# Side-chain swaps in an antibody against Helicobacter pylori FliW 2

The antibody Fv in this study was modelled over a mixed surface of flagellar assembly factor FliW 2 from Helicobacter pylori. There, a strand bearing a lysine ran into an acidic loop, with hydrophobic side chains from other strands and helices close by.

Target sequence: MLFDVKAPILGFETIHKMHLQKVDEIFLRLNSAEDNSVVSFTLVNPFALRKYEFEVPTPLKILLELEGAKSVLIANIMVVQTPIELSTVNYLAPLIFNLDKQLMGQVVLDSNKYPHYHLRENILSHTHE

Starting design: VH: EVQLLESGGGLVQPGGSLRLSCAASGFTLSNADMSWVRQAPGKGLEWVSSIWNLSGSTYYADSVKGRFTISRDNSKNTLYLQMNSLRAEDTAVYYCARIDFSYYIGSKPLNVWGQGTTVTVSS VL: QAVLTQPASLSASPGASASLTCTLRSGISVLLKSIYWYQQKPGSPPQYLLRYMYNGSKQQGSGVPSRFSGSKDASANAGILLISGLQSEDEADYYCMILHSRDQVFGGGTKLTVL

Predicted starting complex, target first:
């Protein structure tokens, strides 16, 4: 599914269109849809891995047209390792996808407001909770 | 109340075709991950096909790939399985199921099965 | 070489516990798979029991008693369905399922007999 990037992924501000593909229950692939770009992300479904909640800032709710949206997806960037159990997840910068409008963006969460979320958490760190 | 009702089963000769239907109520079909799962007499459960809600992507078991087509009609809230080039080994009860591999905000994933419809492929 | 392996049968006494295993093929880690469990009685469609990914994510099917629970044995690379306080009505076939490479894969099933 093709998405317009309304709030850029930090460090990748030149990418304005991306393809999202569901791999399985946990993993997704997010690829640049720009010509001459090969940028690719592996994403995880955070709700399959831990308790996860946050408030979306009002400016981003407006940019992503989230009010009244019926299908909103949250996914987090993973740094892939071998074996995959060593991989880490960024819980301070979730991606938000409005599936109804095909809009996406990155939220950067305030670590003071969310002291239990970290930039690099092992993918299995909450499986014993 | 969520319900799934299959229909369109019957007796057919090898090489024949059938179209199974699954009427969904209590939810919008296009918002669900939908599947067909079959069970041959005295055998276990075998996944046949799925259509996912994200892009409407379709997936098939190798045993049916190229012969079966999953589709949906959102205006009728109905899932279909078009079965062509039927073989004796396709004889089974066919279940329609909502099996959410969901990651949506604000909804619990569902796992709901219909009563099944019987397909018999016999000469 | 089967993706999921279940024992064909298991017997247990009323009031006891039964532990049903679902072993994943080498190369597929149980730690990153939700294990779905279904009960099927003769002449009836399968009934969803529960899904287990980790302790905080288990999801019970509607009307399924709390004596049904899921877990994982990482050393055995297996999902586990525990049925405590066995009742005669628990006599059924039990299937596990995972999503693997977009395919739903069912185990061969375990016939539970309550003697």
């Amino acid at each position: 599914m093709l998405f317009d990037v309304k709030a850029p992924i930090l460090g990748f501000e030149t990418i304005h269109k991306m393809h999202l593909q569901k791999v399985d229950e946990i993993f997704l692939r997010l690829n640049s849809a720009e010509d001459n770009s090969v940028v690719s992300f592996t994403l995880v479904n955070p709700f399959a891995l831990r308790k996860y909640e946050f408030e979306v800032p009002t400016p981003l709710k407006i940019l992503l047209e989230l009010e009244g949206a019926k299908s909103v997806l949250i996914a987090n960037i993973m740094v892939v390792q071998t074996p995959i159990e060593l991989s880490t997840v960024n819980y301070l910068a979730p991606l938000i996808f409005n599936l109804d409008k095909q809009l996406m963006g990155q939220v950067v969460l305030d670590s003071n407001k969310y002291p239990h979320y970290h930039l690099r958490e092992n993918i299995l760190s909450h499986t014993h909770e | 109340e969520v319900q799934l009702l299959e229909s369109g089963g019957g007796l057919v000769q090898p090489g024949g075709s059938l179209r199974l239907s699954c009427a969904a109520s209590g939810f919008t079909l296009s918002n669900a991950d939908m599947s067909w799962v079959r069970q041959a007499p005295g055998k276990g459960l075998e996944w046949v096909s799925s259509i996912w809600n994200l892009s409407g992507s379709t997936y098939y078991a190798d045993s049916v790939k190229g012969r079966f087509t999953i589709s949906r009609d959102n205006s009728k809230n109905t899932l279909y399985l078009q079965m062509n080039s039927l073989r004796a080994e396709d004889t089974a009860v066919y279940y329609c199921a909502r099996i959410d591999f969901s990651y949506y905000i604000g909804s619990k994933p569902l796992n709901v099965w219909g009563q099944g419809t019987t397909v018999t492929v016999s000469s | 070489q089967a993706v999921l392996t279940q024992p064909a049968s298991l017997s247990a006494s009323p009031g006891a516990s039964a532990s049903l295993t679902c072993t994943l093929r080498s190369g597929i880690s149980v730690l990153l798979k939700s294990i779905y469990w279904y009960q099927q009685k003769p002449g009836s469609p399968p009934q969803y029991l529960l899904r287990y990914m980790y302790n905080g994510s288990k999801q019970q099917g509607s009307g399924v008693p709390s004596r049904f629970s899921g877990s994982k044995d990482a050393s055995a690379n297996a999902g586990i369905l525990l049925i405590s306080g066995l009742q005669s009505e628990d006599e059924a076939d039990y299937y596990c399922m995972i999503l693997h490479s977009r395919d739903q894969v069912f185990g061969g099933g375990t016939k539970l007999t309550v003697l």

All structures and outcomes came from computation, not from laboratory measurement. Binder residues carry H: for the heavy chain or L: for the light chain, and target residues have no prefix. Numbering is sequential along each chain rather than by an antibody scheme.

In the starting model, H:D33 formed a salt bridge with K22, while H:W52 and H:L54 lay against the same lysine. E25 was surrounded by H:F101, L:S34, L:Y36 and L:R51. Elsewhere, H:I105 rested on V72 and I74, and L:L32 on I84, I123 and L124.

## 1. H:S55D

Predicted affinity rose with H:S55D in CDR-H2, and the swap was kept. Serine and aspartate both only grazed M1, so direct contacts did not explain the gain. Elsewhere, H:L54 reached Q21, H:Y104 met S71, and L:R102 gained a hydrogen bond to the K22 backbone.

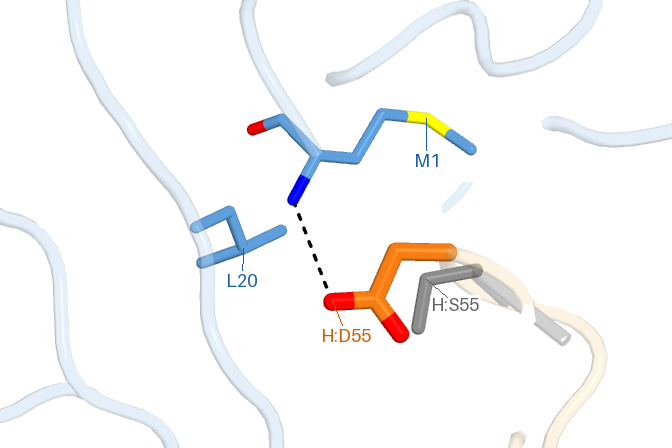
H:S55D, with the old side chain in gray, the new one in orange, and target residues M1 and L20 in blue. The close-ups each come from a single predicted structure, whose polar contacts are dashed; the discussion ignores those that don't recur across predictions.

## 2. H:W52V

The calculation disfavored H:W52V, also in CDR-H2. Tryptophan had covered K22 and V23, whereas valine scarcely reached K22, and nearby H:L54 lost L20 and Q21. The broad ring probably gave the hydrocarbon stem of the lysine a surface that valine could not supply.

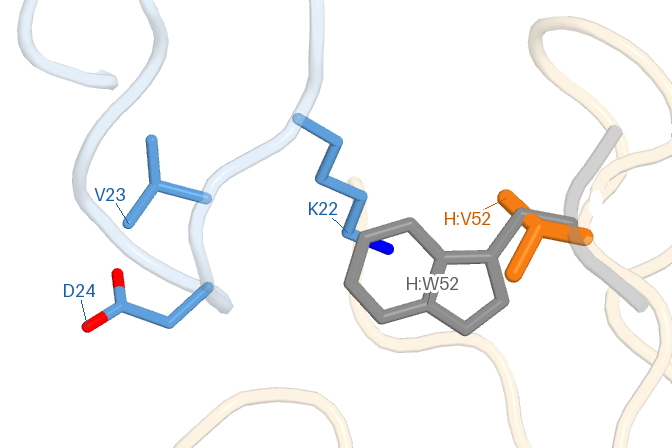
H:W52V beside target residues K22, V23 and D24.

## 3. H:S102R

With H:S102R in CDR-H3, predicted affinity fell. Serine's hydrogen bond to K22 gave way to bonds from the arginine backbone to N45 and from its side chain to the F47 backbone. H:Y103, H:Y104 and H:I105 each lost packing, suggesting that the long side chain unsettled the loop.

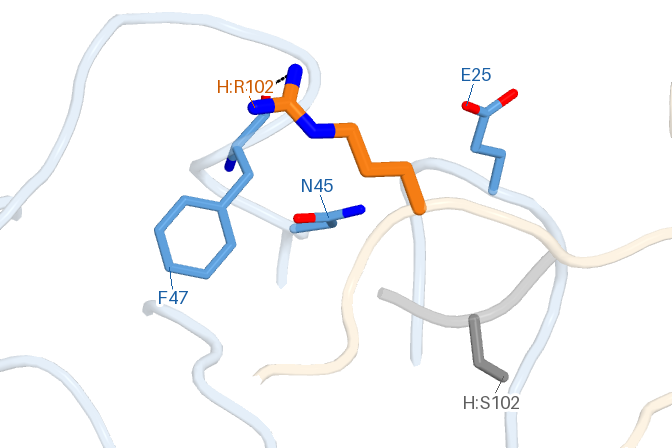
H:S102R with target residues E25, N45 and F47, the old binder laid onto the new pose.

## 4. L:L31Y

The CDR-L1 swap L:L31Y left predicted affinity about level and was not adopted. Tyrosine preserved leucine's contact with L124 and extended to H128. The site apparently had room for a ring, but touching more surface brought no clear benefit.

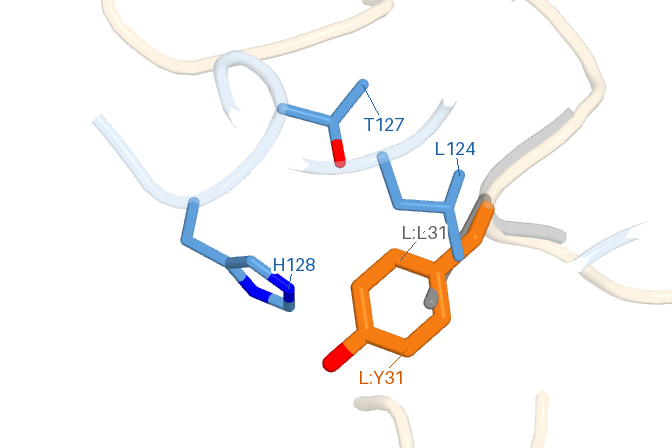
L:L31Y near target residues L124, T127 and H128.

## 5. H:I105P

The candidate carrying H:I105P in CDR-H3 was disfavored by the calculation. Isoleucine had packed against V72 and I74 and shared a backbone hydrogen bond with V72. Proline sat on F47 instead, and the pose shifted. Proline restricts the backbone and has no amide hydrogen to donate, which may explain the rearrangement.

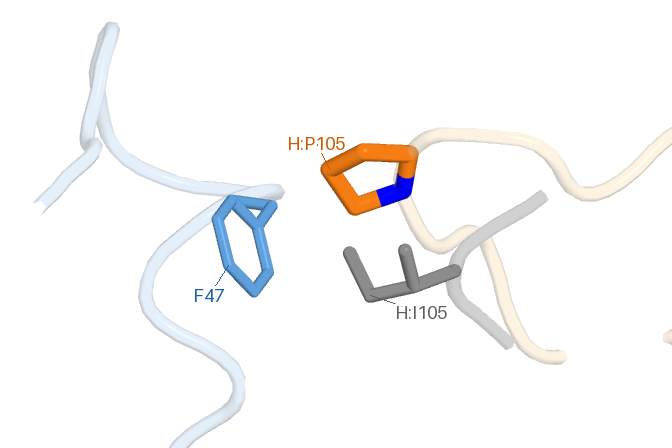
H:I105P with target residue F47, the old binder superimposed on the new pose.

## 6. H:F101Q and L:L31V

Pairing H:F101Q in CDR-H3 with L:L31V in CDR-L1 lowered predicted affinity. Phenylalanine had bonded to K22 through its backbone; glutamine did so through its side chain and also lay against the lysine. Valine, like leucine, touched L124. H:S102 lost its bond to K22 and H:Y103 left F47, possible costs that could not be assigned to either swap alone.

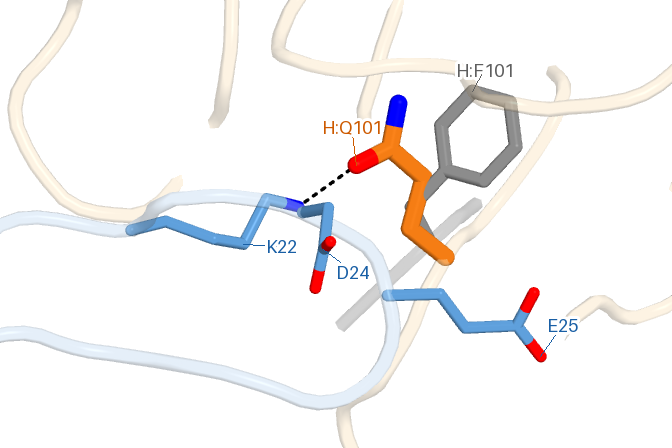
H:F101Q beside target residues K22, D24 and E25.

## 7. H:L54I

The calculation was largely indifferent to H:L54I in CDR-H2, so leucine stayed. Isoleucine held L20 and L99 but gave up Q21 and K22, while CDR-L1 gained contacts, including a hydrogen bond from L:S29 to E85. Either isomer seemed adequate for covering the target's leucines.

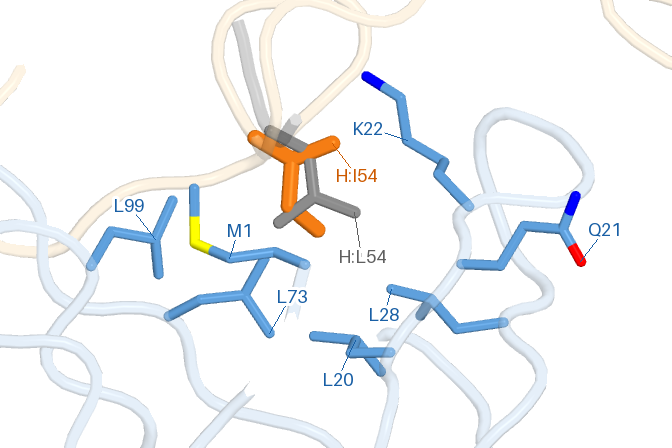
H:L54I among target residues including L20, Q21, K22 and L99.

## 8. H:S102F and L:L99N

H:S102F in CDR-H3 and L:L99N in CDR-L3 together raised predicted affinity slightly, and both were carried forward. Where serine had bonded to K22, phenylalanine spread across K22, E25, L28 and N45, and H:N53 now supplied a hydrogen bond to the lysine. Asparagine replaced leucine's packing on D24 and E25 with a hydrogen bond to E25. Better filling, a polar partner for the glutamate, or both may have helped.

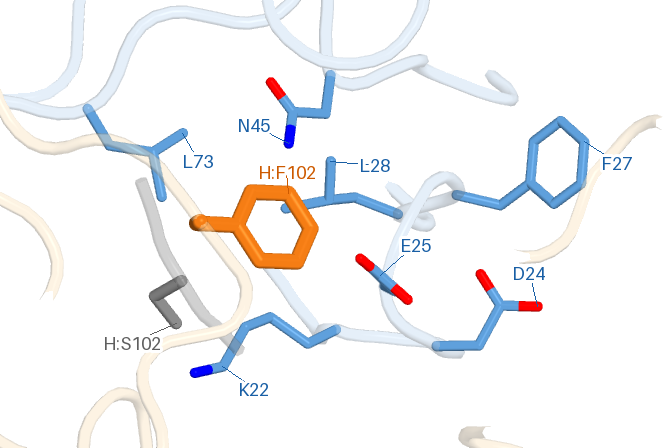
H:S102F among target residues including K22, E25, L28 and N45.

## 9. L:S101F

Predicted affinity probably fell with L:S101F in CDR-L3. Phenylalanine, like serine, only brushed V23 and D24, so the added hydrophobic bulk found little to cover. Contacts shifted in both directions elsewhere and offered no clear explanation.

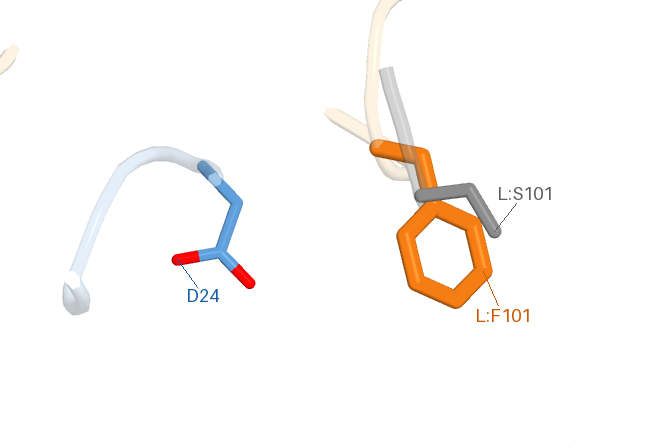
L:S101F near target residue D24.

## 10. H:F101L and H:I105P

The CDR-H3 combination of H:F101L and H:I105P was favored by the calculation and became the best design so far. H:F101 had by then touched only E25, whereas leucine fitted against K22, D24 and E25. Proline again traded V72 and I74 for F47, and L:K33 gained a salt bridge with D24.

The same proline had been disfavored in candidate 5. Both its companion swap and the background differed here, so the credit could not be divided, but a swap that lost alone could evidently belong to a favored combination.

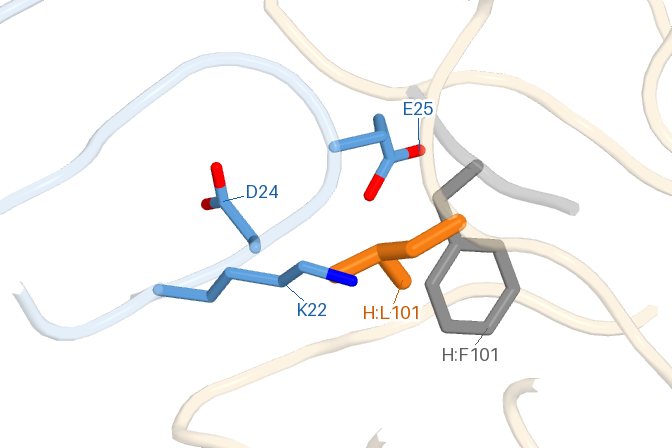
H:F101L beside target residues K22, D24 and E25.

## 11. H:W52R and L:Q104E

Combining H:W52R in CDR-H2 with L:Q104E in CDR-L3 probably reduced predicted affinity. Arginine found no lasting contact to replace tryptophan's hold on K22 and V23, and H:N53 and H:L54 also let go of K22. Neither L:Q104 nor L:E104 consistently reached the target. Losing the ring was the likelier cause, in line with candidate 2, though the pairing left this uncertain.

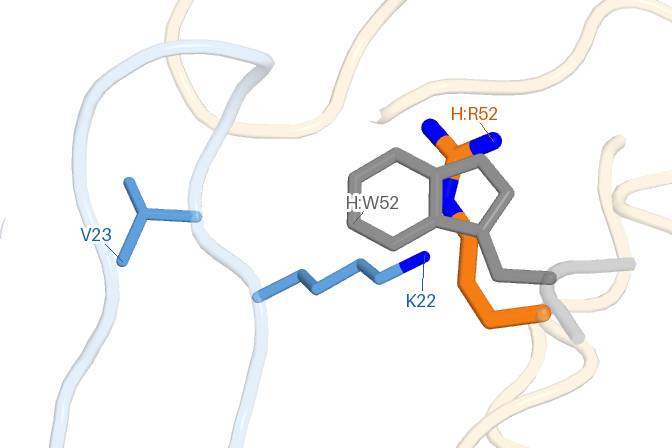
H:W52R with target residues K22 and V23.

## 12. H:N31D

H:N31D in CDR-H1 brought a rise in predicted affinity and was retained. Asparagine had skimmed S71, aspartate had no persistent target partner, and H:Y104 lost L73. The contacts did not account for the gain; longer-range electrostatics or a change in loop shape remained possibilities.

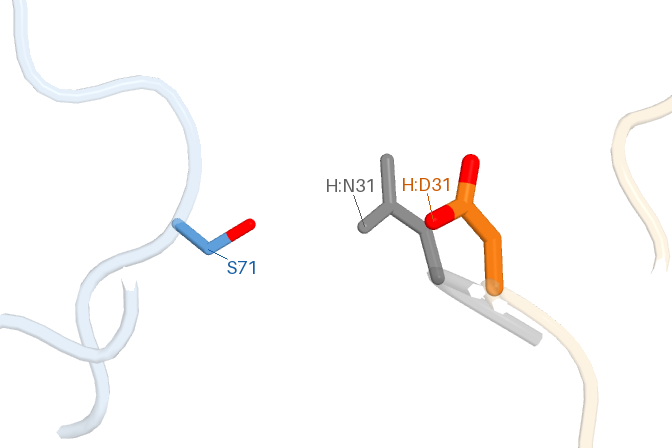
H:N31D with target residue S71.

## 13. H:F102R and L:M53N

Predicted affinity fell sharply when H:F102R in CDR-H3 accompanied L:M53N in CDR-L2. Arginine kept L28, N45 and L73 and added hydrogen bonds to N45 and the I74 backbone, but lost K22 and E25. Asparagine gave up methionine's contact with I26, and H:L101 left K22 and D24. The new bonds apparently could not repay the packing lost across both chains.

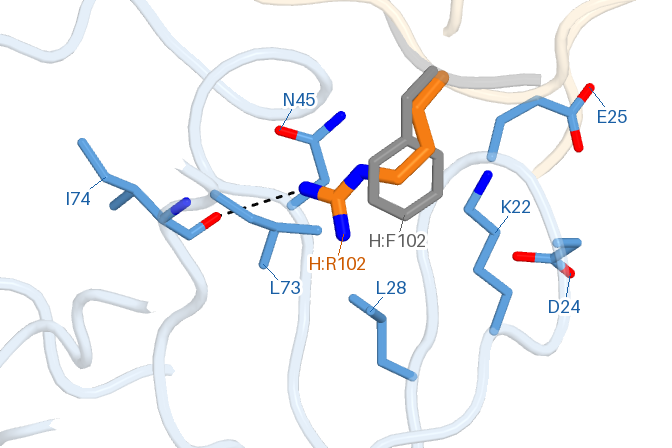
H:F102R among target residues including K22, L28, N45, L73 and I74.

## 14. H:L101K

The calculation strongly disfavored H:L101K in CDR-H3. Lysine retained E25 but not leucine's contacts with K22 and D24, and H:F102 also lost K22. A positive charge might seem suited to an acidic loop, but this position also faced the target's own lysine, which may have repelled it.

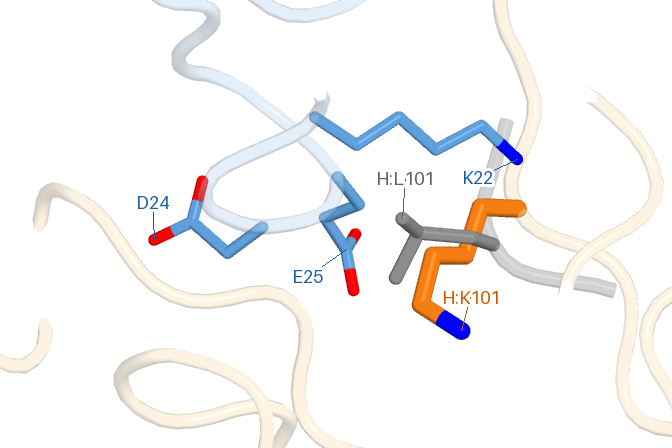
H:L101K beside target residues K22, D24 and E25.

## 15. H:D33F and H:F102Y

The candidate with H:D33F in CDR-H1 and H:F102Y in CDR-H3 showed a large fall in predicted affinity. The salt bridge from H:D33 to K22 vanished, and its replacement made no stable contact. Tyrosine bonded to N45 and the I74 backbone but left K22 and L28. Stripping partners from K22 was a plausible cause, and both swaps could have contributed.

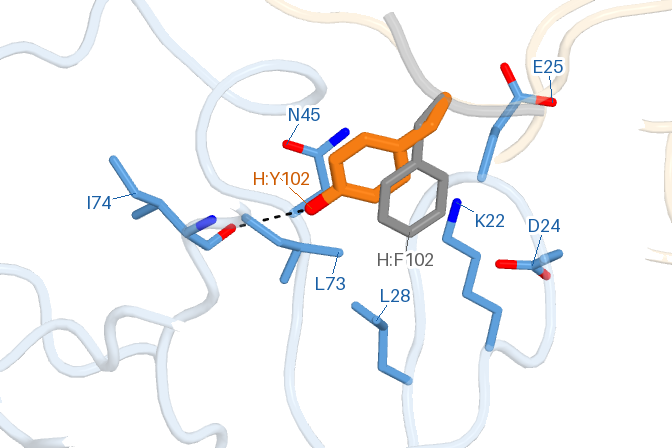
H:F102Y among target residues including K22, E25, L28, N45 and I74.

## 16. L:S34K

L:S34K in CDR-L1 was heavily disfavored by the calculation. Lysine touched E25 as serine had and added a hydrogen bond through its backbone, yet formed no salt bridge. Meanwhile, H:L101 lost K22 and D24. The longer side chain may have crowded an already well-surrounded glutamate.

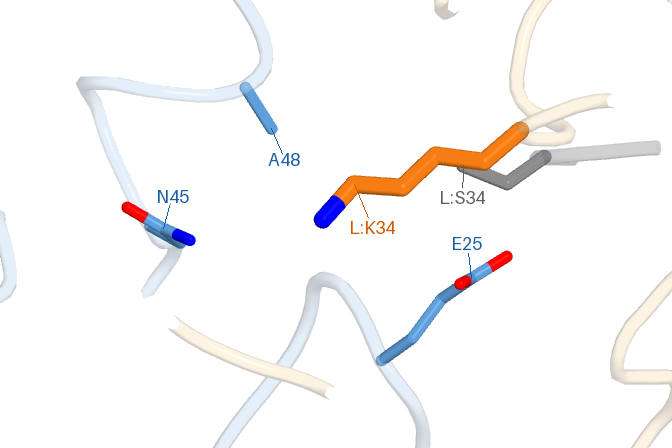
L:S34K near target residues E25, N45 and A48.

## 17. L:L32M and L:Y54A

With L:L32M in CDR-L1 and L:Y54A in CDR-L2, predicted affinity dropped below that of the best design so far. Methionine preserved leucine's contacts with I123 and L124 and added F27. Alanine only grazed L49 and T127, which tyrosine had covered, and the hydrogen bond to the R50 backbone disappeared. L:Y36 also lost E25. Removing the tyrosine looked the more costly change, although it was not tested alone.

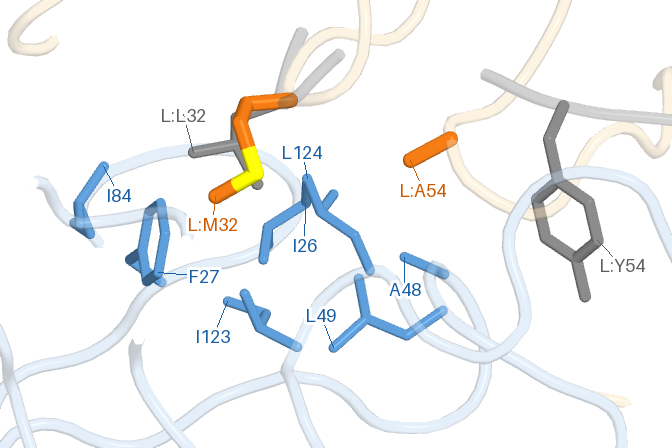
L:L32M and L:Y54A with target residues including F27, A48, L49, I123 and L124.

## The resulting design

Candidate 12 was the best overall. It carried H:N31D, H:S55D, H:F101L, H:S102F, H:I105P and L:L99N. The calculation favored it over the start by a wide margin, and its interface was predicted with confidence.

Final design: VH: EVQLLESGGGLVQPGGSLRLSCAASGFTLSDADMSWVRQAPGKGLEWVSSIWNLDGSTYYADSVKGRFTISRDNSKNTLYLQMNSLRAEDTAVYYCARIDLFYYPGSKPLNVWGQGTTVTVSS VL: QAVLTQPASLSASPGASASLTCTLRSGISVLLKSIYWYQQKPGSPPQYLLRYMYNGSKQQGSGVPSRFSGSKDASANAGILLISGLQSEDEADYYCMINHSRDQVFGGGTKLTVL

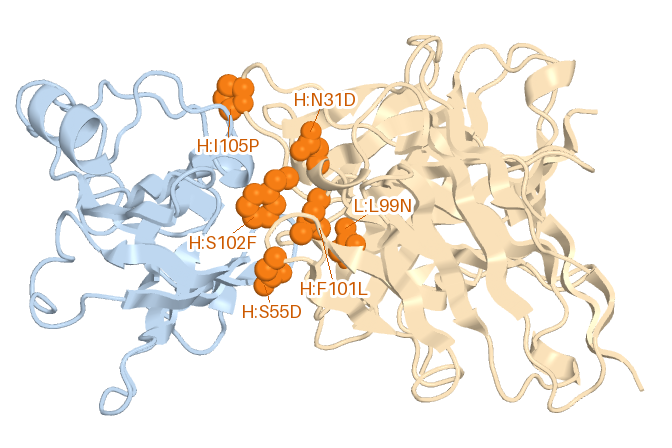
The whole final complex, with the target in pale blue, the binder in pale orange, and side chains that differ from the start as orange spheres.

## What this target wants from a binder

The predictions favored a binder that enclosed K22, with an acid at H:D33, a broad aromatic ring at H:W52, a hydrogen-bonding group at H:N53, and leucine or isoleucine at H:54. In CDR-H3, the preferred combination placed aliphatic H:L101 along K22, D24 and E25, nonpolar aromatic H:F102 between K22, L28 and L73, and H:Y104 and H:P105 on F47. Aspartates at H:31 and H:55 were also favored, for reasons the contacts left open.

On the light chain, the favored design met E25 with small L:S34 and the neutral hydrogen-bond donors L:Y36 and L:N99, while L:K33 paired with D24. Larger side chains covered the hydrophobic patches: L:M53 on I26, L:Y54 on L49 and T127, and L:L31 and L:L32 around L124, with tyrosine tolerated at L:31.

The predictions argued against shrinking H:W52 and against placing long, positive side chains at H:101, H:102 or L:34, despite the acidic loop nearby. Paired swaps that removed H:D33, L:M53 or L:Y54 were disfavored too. Above all, the calculation favored keeping the close fit around K22 and D24, whose loss new hydrogen bonds elsewhere repeatedly failed to offset.